# A nanobody interface with a YCII-related domain-containing protein from Kribbella

Target, the Kribbella YCII-related domain-containing protein: MSTPPRPGMESLTLILLSRPDNPPDLPEAESDAIQEAHLAFLDQQRANGVMGAAGPFRDQDDQTLRGLCVYRVGIEEARQYAAQDPAVQAGILIAEPLTWWFREGEIQLG

Starting nanobody (VHH): DVQLVESGGGLVQPGGSLRLSCAASGFTSDNYILGWFRQAPGKEREFIGGIFLAIGLLYYAVSVKGRFTISRDNSKNTLYLQMNSLRPEDTAVYYCAAYVFDTVTGGYLGSYWGQGTLVTVSS

The predicted pose of the binder on its target:
């Protein structure tokens, strides 16, 4: 059960995408296919309205950190959506859900 | 177990069209990606497009977007590749392939490939 935010705060669910320690050794064409499926999956989550933003990291020190997705639903529902990601299914990415609290009105997803 | 059989390849003139079929059988669940690949002479195998069956997503490589269309006949478990506005650069052996995942763990279980069907685009 997720902790509800304090009065004056809002929350969103973040899905942190990272590279596992021992990813499967896939030929380039197969890896490309899964990557394309991953991008299409993200587009679907945007179109369905459950995800408000997504993008890759740049300039991070830890190169195992790959990207972030911002969901409008609670942590358990977001976990279920993220588990459907072809890249997560293939073991190329790990999805870690996080509940993020912020001051009411500070974040407006488009 | 899993079998993929391609058909529909042949010789076609530039600007022409072909429809490839992939008859798929032997899957125990819908937790797999089914897609089309091609390999031109002297080149590495290239992903064209596919469908993640568990959630019904279609996706395409940039090189073919707008010219190729993937569709599926659920009742026949057949994946189609409609190729329009063909160019000599599309000459290749076209393969149907599946990437299968465990329904419980979500882990990658393996891949299956058809024999390939040759498409030649020549004036």
């Amino acid at each position: 059960m997720s902790t509800p935010p304090r009065p004056g705060m809002e929350s969103l669910t973040l899905i942190l995408l990272s590279r596992p320690d021992n990813p499967p050794d896939l030929p380039e064409a197969e890896s490309d296919a899964i990557q394309e499926a991953h991008l299409a999956f993200l587009d679907q989550q945007r179109a369905n309205g459950v995800m408000g933003a997504a993008g890759p990291f740049r300039d991070q020190d830890d190169q195992t950190l790959r990207g972030l997705c911002v969901y409008r639903v609670g942590i358990e529902e977001a976990r279920q959506y993220a588990a459907q990601d072809p890249a997560v299914q293939a073991g190329i990415l790990i999805a870690e859900p996080l509940t993020w609290w912020f001051r009411e009105g500070e974040i407006q997803l488009g | 177990d899993v079998q993929l059989v391609e058909s529909g390849g042949g010789l076609v003139q530039p600007g022409g069209s072909l429809r490839l079929s992939c008859a798929a059988s032997g899957f125990t669940s819908d937790n797999y990606i089914l897609g089309w690949f091609r390999q031109a002479p002297g080149k590495e195998r290239e992903f064209i497009g596919g469908i993640f069956l568990a959630i019904g997503l279609l996706y395409y490589a940039v090189s073919v977007k707008g010219r190729f269309t993937i569709s599926r006949d659920n009742s026949k478990n057949t994946l189609y590749l409609q190729m329009n506005s063909l160019r000599p650069e599309d000459t290749a052996v076209y393969y149907c392939a599946a990437y299968v995942f465990d329904t419980v763990t979500g882990g990658y279980l393996g891949s299956y490939w058809g024999q390939g069907t040759l498409v030649t685009v020549s004036s």

The modeled site comprises helical target residues within A29–Q44 and Q84–A90, bordered by loop residues P24, L26 and G91. All structures and binding outcomes here come from computation, not experiment. Numbering runs sequentially along each chain and follows no antibody scheme. Each design is made from, and compared with, the best so far, called the working design.

## CDR2 side chains

I55E puts a carboxylate in place of a hydrophobic side chain in the binder's CDR2. The starting nanobody cannot be placed reliably on the target, so the partners of I55, like those of its other residues, are unknown. Put simply, I55E is predicted to make the binder stick less tightly. Its placement is also uncertain, leaving no contacts to explain the result.

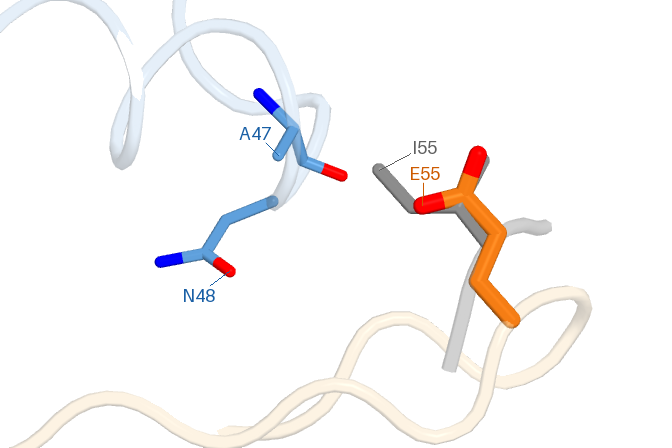
I55E near target A47 and N48, with the old binder laid onto the new pose; in close-ups the old side chain is gray, the new one orange and target residues blue. Only one of the repeated predictions is pictured each time, with dashes for its possible hydrogen bonds; the text follows the consensus of the predictions, so the two can differ.

I55Y gives the same position an aromatic ring. Versus the working design, it is expected to bind worse. With no dependable pose, the two results suggest only that isoleucine suits this position better than glutamate or tyrosine.

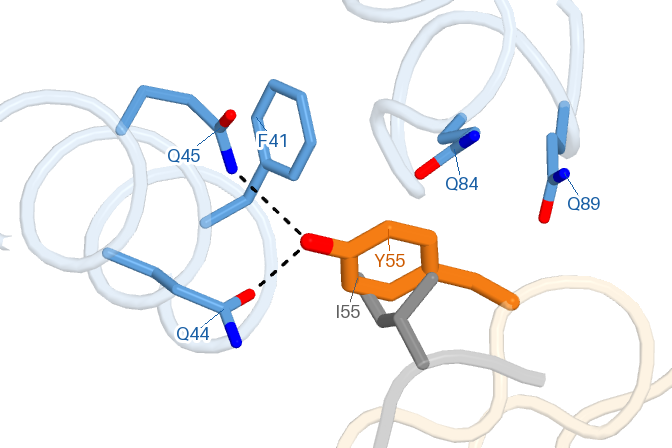
I55Y with target F41, Q44, Q45, Q84 and Q89.

Y59N exchanges a CDR2 tyrosine for a short amide. The computed interface is likely worse than that of the working design. Lost aromatic surface is a possible cause, although the binding geometry remains unresolved.

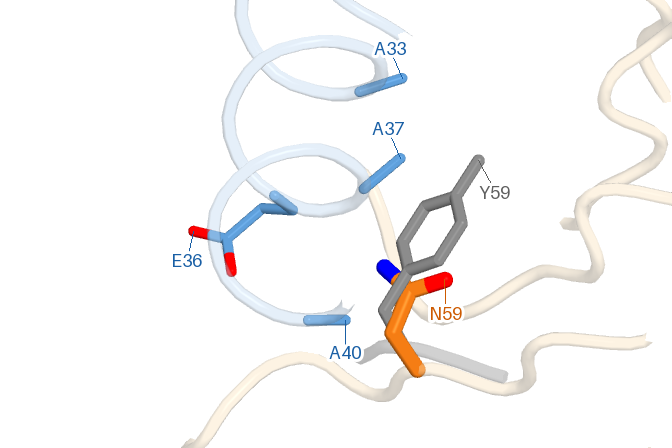
Y59N with target A33, E36, A37 and A40.

Y59T replaces that tyrosine with a small, branched alcohol. For this variant, modeled binding probably deteriorates. Again there are no trustworthy contacts, but both replacements fit a preference for a large ring at binder position 59.

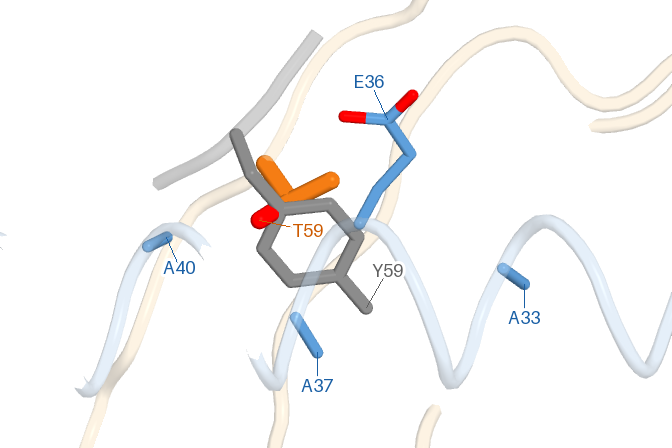
Y59T with target A33, E36, A37 and A40.

## Positions across CDR3 and CDR2

Y99H/G107R makes one CDR3 ring smaller and gives a CDR3 glycine a long, positive side chain. In the model, the pair appears to impair binding. The complex is too uncertain to interpret, and neither replacement can be singled out.

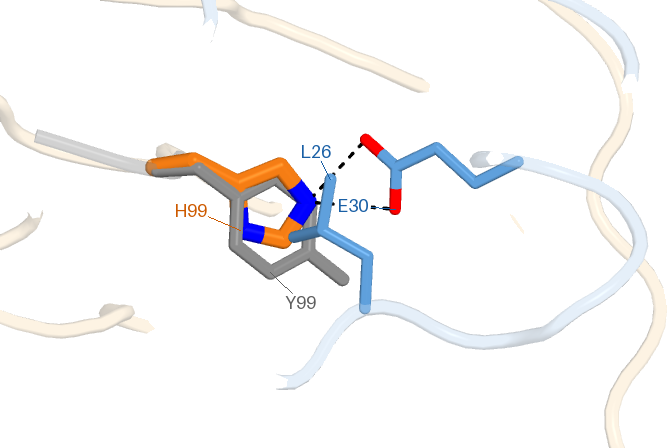
Y99H near target L26 and E30, with the old binder laid onto the new pose.

L57D turns a CDR2 leucine into a short acid. By prediction, it likely disfavors complex formation. Burying a charge in place of leucine would be costly, but no reliable pose shows whether that happens.

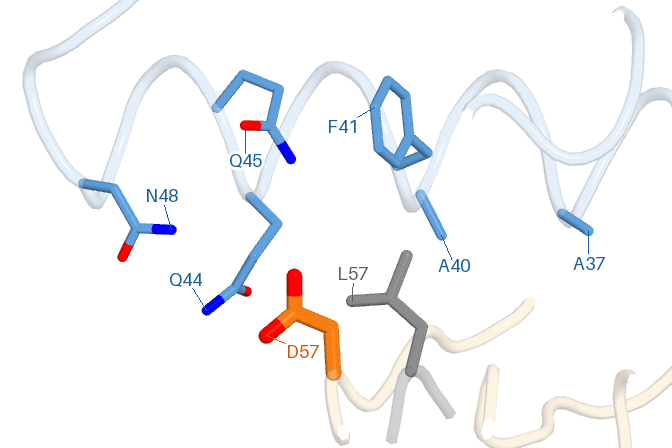
L57D with target A37, A40, F41, Q44, Q45 and N48.

F52E/Y108K swaps an aromatic residue for a charged one in both CDR2 and CDR3. The binder is predicted to hold the target less tightly. Losing either ring or gaining either charge could be responsible, and the ill-defined pose cannot distinguish them.

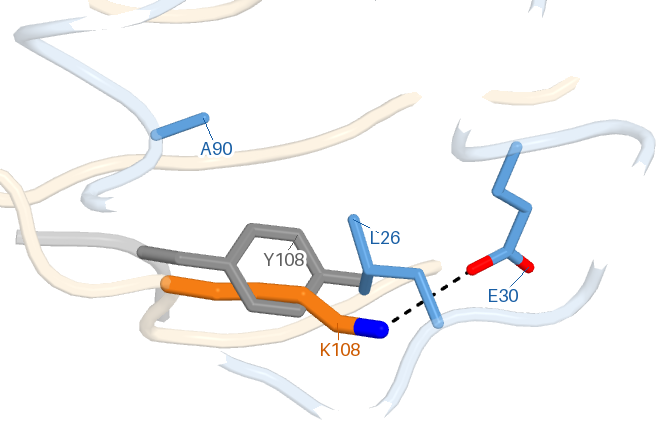
Y108K with target L26, E30 and A90.

I55Y/G106S combines the earlier tyrosine replacement with serine in place of a CDR3 glycine. Versus the working design, still the starting sequence, it is expected to bind worse. Its orientation is unsettled, and because I55Y is unfavorable alone, little can be inferred about the serine.

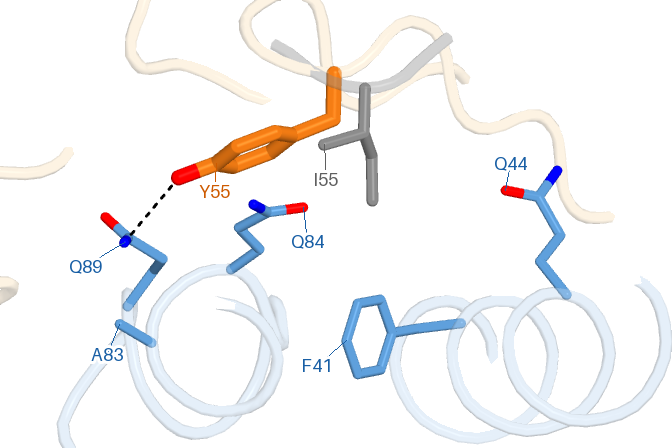
I55Y with target F41, Q44, A83, Q84 and Q89.

G106P replaces that flexible glycine with conformationally restricted proline. The computed interface is likely far better than that of the working design. The nanobody now takes a defined pose, with its P106 against target Q89. Besides supplying this contact, proline may hold CDR3 in a shape that fits the site, lowering the cost of ordering the loop. G106P is carried forward.

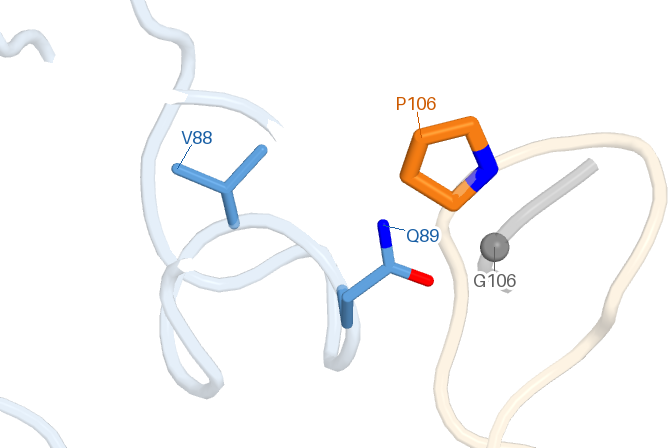
G106P with target V88 and Q89.

## The target's helical face

F52Y/Y99K changes binder F52, which rests on target P86 and Q89, and binder Y99, which lies against target E30. For this variant, modeled binding probably improves. Y52 touches only target P86, while K99 keeps the contact with target E30 and adds a salt bridge to it.

Elsewhere, binder framework residues F37 and R45 reach target E30 and A29, respectively, and the binder's I55 backbone hydrogen-bonds to target Q44. Binder Y59 loses its hydrogen bond to the target A33 backbone, and binder Y108 loses both its contact with target P24 and its backbone bond to target A90. Charge pairing is a plausible reason for the net gain, but neither replacement is tested alone. Both enter the working design.

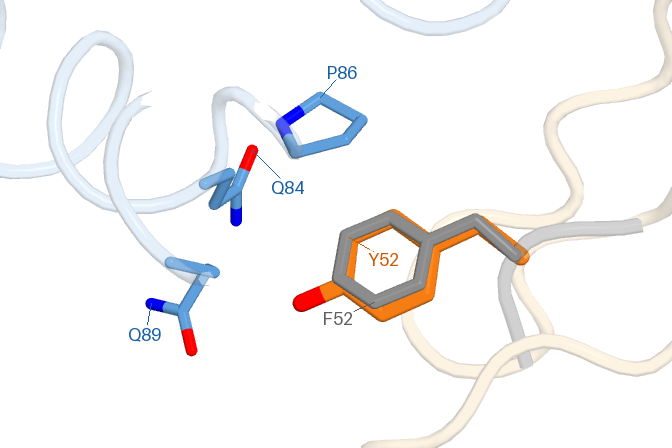
F52Y with target Q84, P86 and Q89.

Y59L substitutes leucine for the binder ring that lies across target E36, A37 and A40. As modeled, it appears to impair binding severely. Leucine retains target E36 and A37 but no longer reaches A40. The binder's I55 backbone bond to target Q44 also disappears, as do contacts of binder L57 with target P86 and binder Y108 with target A90, although binder F101 gains target I34. Small alanines leave a fairly flat helix surface, which a broad ring probably covers better. Y59 stays.

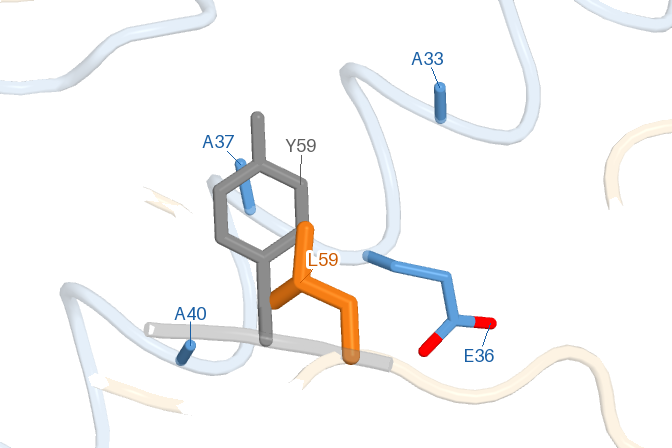
Y59L with target A33, E36, A37 and A40.

K99L removes the binder lysine that touches and forms a salt bridge with target E30. By prediction, the replacement likely favors complex formation. Leucine contacts both target E30 and I34, and binder I33 and F101 also close onto I34. Binder Y59 regains its bond to the target A33 backbone. Lost along with the salt bridge are the links from binder F37, I55 and L57 to target E30, Q44 and P86, respectively. A hydrophobic cluster around target I34 seems to be worth more than the charge pair, and L99 joins the working design.

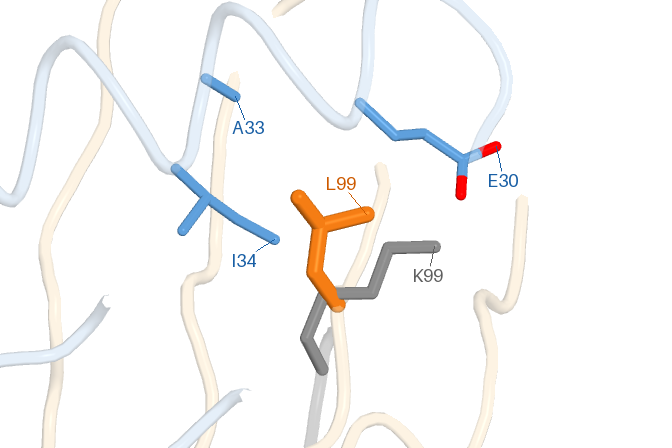
K99L with target E30, A33 and I34.

## The surface around target Q89 and A90

G107R adds an arginine side chain where the binder's backbone hydrogen-bonds to that of target Q89. Put simply, the binder is predicted to stick about as tightly as before. The bond persists, and binder Y108 gains contact with target A90. This position probably works through its main chain, which both residues supply. The working design keeps glycine.

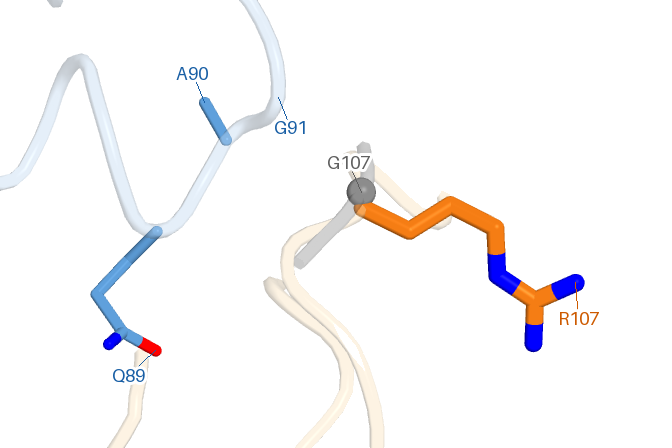
G107R with target Q89, A90 and G91.

I55V/F101I shrinks two binder side chains: I55, which touches target F41 and Q84, and F101, which spans target I34, P86, Q89 and A90. Versus the working design, the pair is expected to bind far worse. V55 keeps only target Q84, and I101 only target Q89 and A90. Binder L99 parts from target I34 and binder P106 from target Q89, although binder Y52 gains a hydrogen bond to Q89. The smaller residues probably leave hydrophobic surface uncovered, but their separate contributions are unknown. Neither is kept.

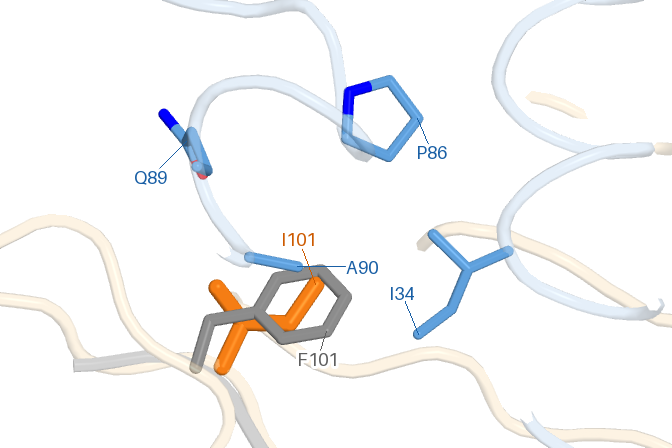
F101I with target I34, P86, Q89 and A90.

G107R/Y108F pairs the arginine replacement with removal of the neighboring tyrosine's hydroxyl. Binder G107 and Y108 make backbone bonds to target Q89 and A90, respectively, and Y108 also touches target P24, L26 and I34 and hydrogen-bonds to target E30. The computed interface is likely about equal to that of the working design. Both backbone bonds survive. F108 rests on target L26 and A90, giving up P24, I34 and the E30 bond, while binder S111 settles against target E30. Since G107R alone changes little, the hydroxyl appears dispensable in this setting. The working design is unchanged.

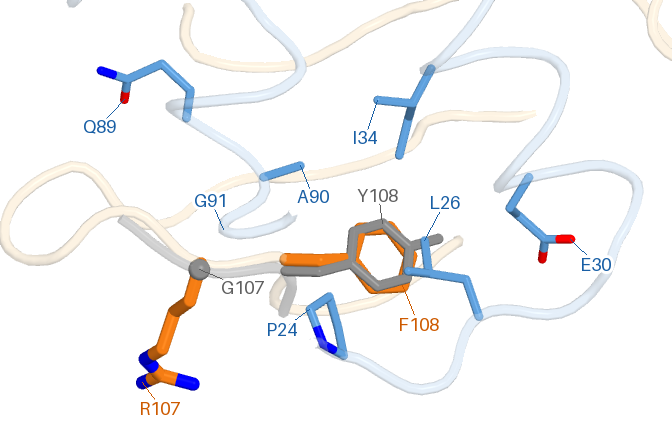
G107R/Y108F with target P24, L26, E30, I34, Q89, A90 and G91.

F101Q places a polar amide where the binder's ring bridges target I34, P86, Q89 and A90. For this variant, modeled binding probably deteriorates. Glutamine retains target Q89 and A90 and adds a hydrogen bond to the A90 backbone, but misses I34 and P86. Binder L99 and P106 also lose target I34 and Q89, respectively. The new bond apparently cannot make up for the lost nonpolar packing, and F101 stays.

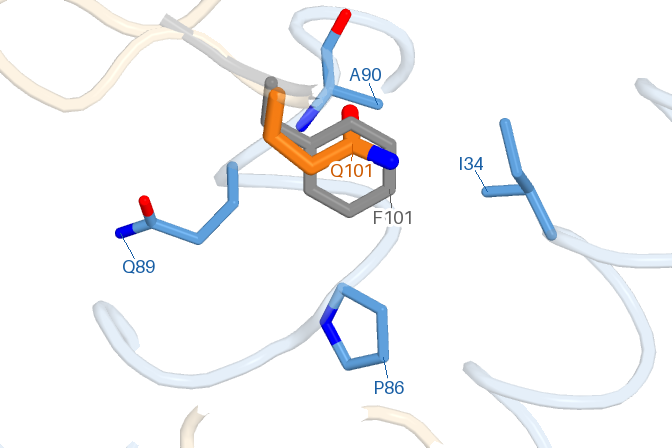
F101Q with target I34, P86, Q89 and A90.

## The whole interface

The best design of the series carries F52Y/Y99L/G106P. Its interface is modeled with confidence, and it is predicted to bind far better than the starting nanobody.

Final sequence: DVQLVESGGGLVQPGGSLRLSCAASGFTSDNYILGWFRQAPGKEREFIGGIYLAIGLLYYAVSVKGRFTISRDNSKNTLYLQMNSLRPEDTAVYYCAALVFDTVTPGYLGSYWGQGTLVTVSS

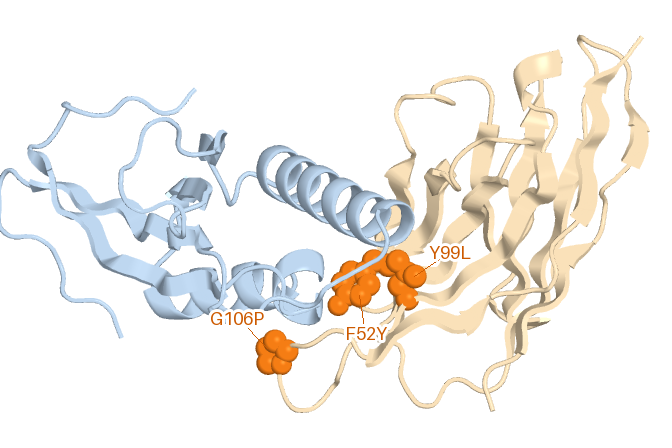
The final complex, with the target pale blue, the binder pale orange and side chains that differ from the start as orange spheres.

The predictions favor a CDR3 with proline at 106, beside target Q89, and hydrophobic side chains gathered around target I34. Leucine is preferred to lysine at binder position 99 despite the nearby target E30, and phenylalanine at 101 links this cluster to target P86, Q89 and A90. Binder positions 107 and 108 supply backbone hydrogen bonds, tolerating glycine or arginine at 107 and, alongside that arginine, phenylalanine for tyrosine at 108.

In CDR2, the predictions favor tyrosine at 59 along the target's A33–A40 stretch, with isoleucine at 55 and leucine at 57 against target F41. An aromatic residue at 52 covers target P86, though an advantage of tyrosine over phenylalanine is not established. The binder changes to avoid are smaller residues at 59, acids at 55 or 57, tyrosine at 55, glutamine at 101, shrinking 55 and 101 together, and exchanging the rings at both 52 and 108 for charges.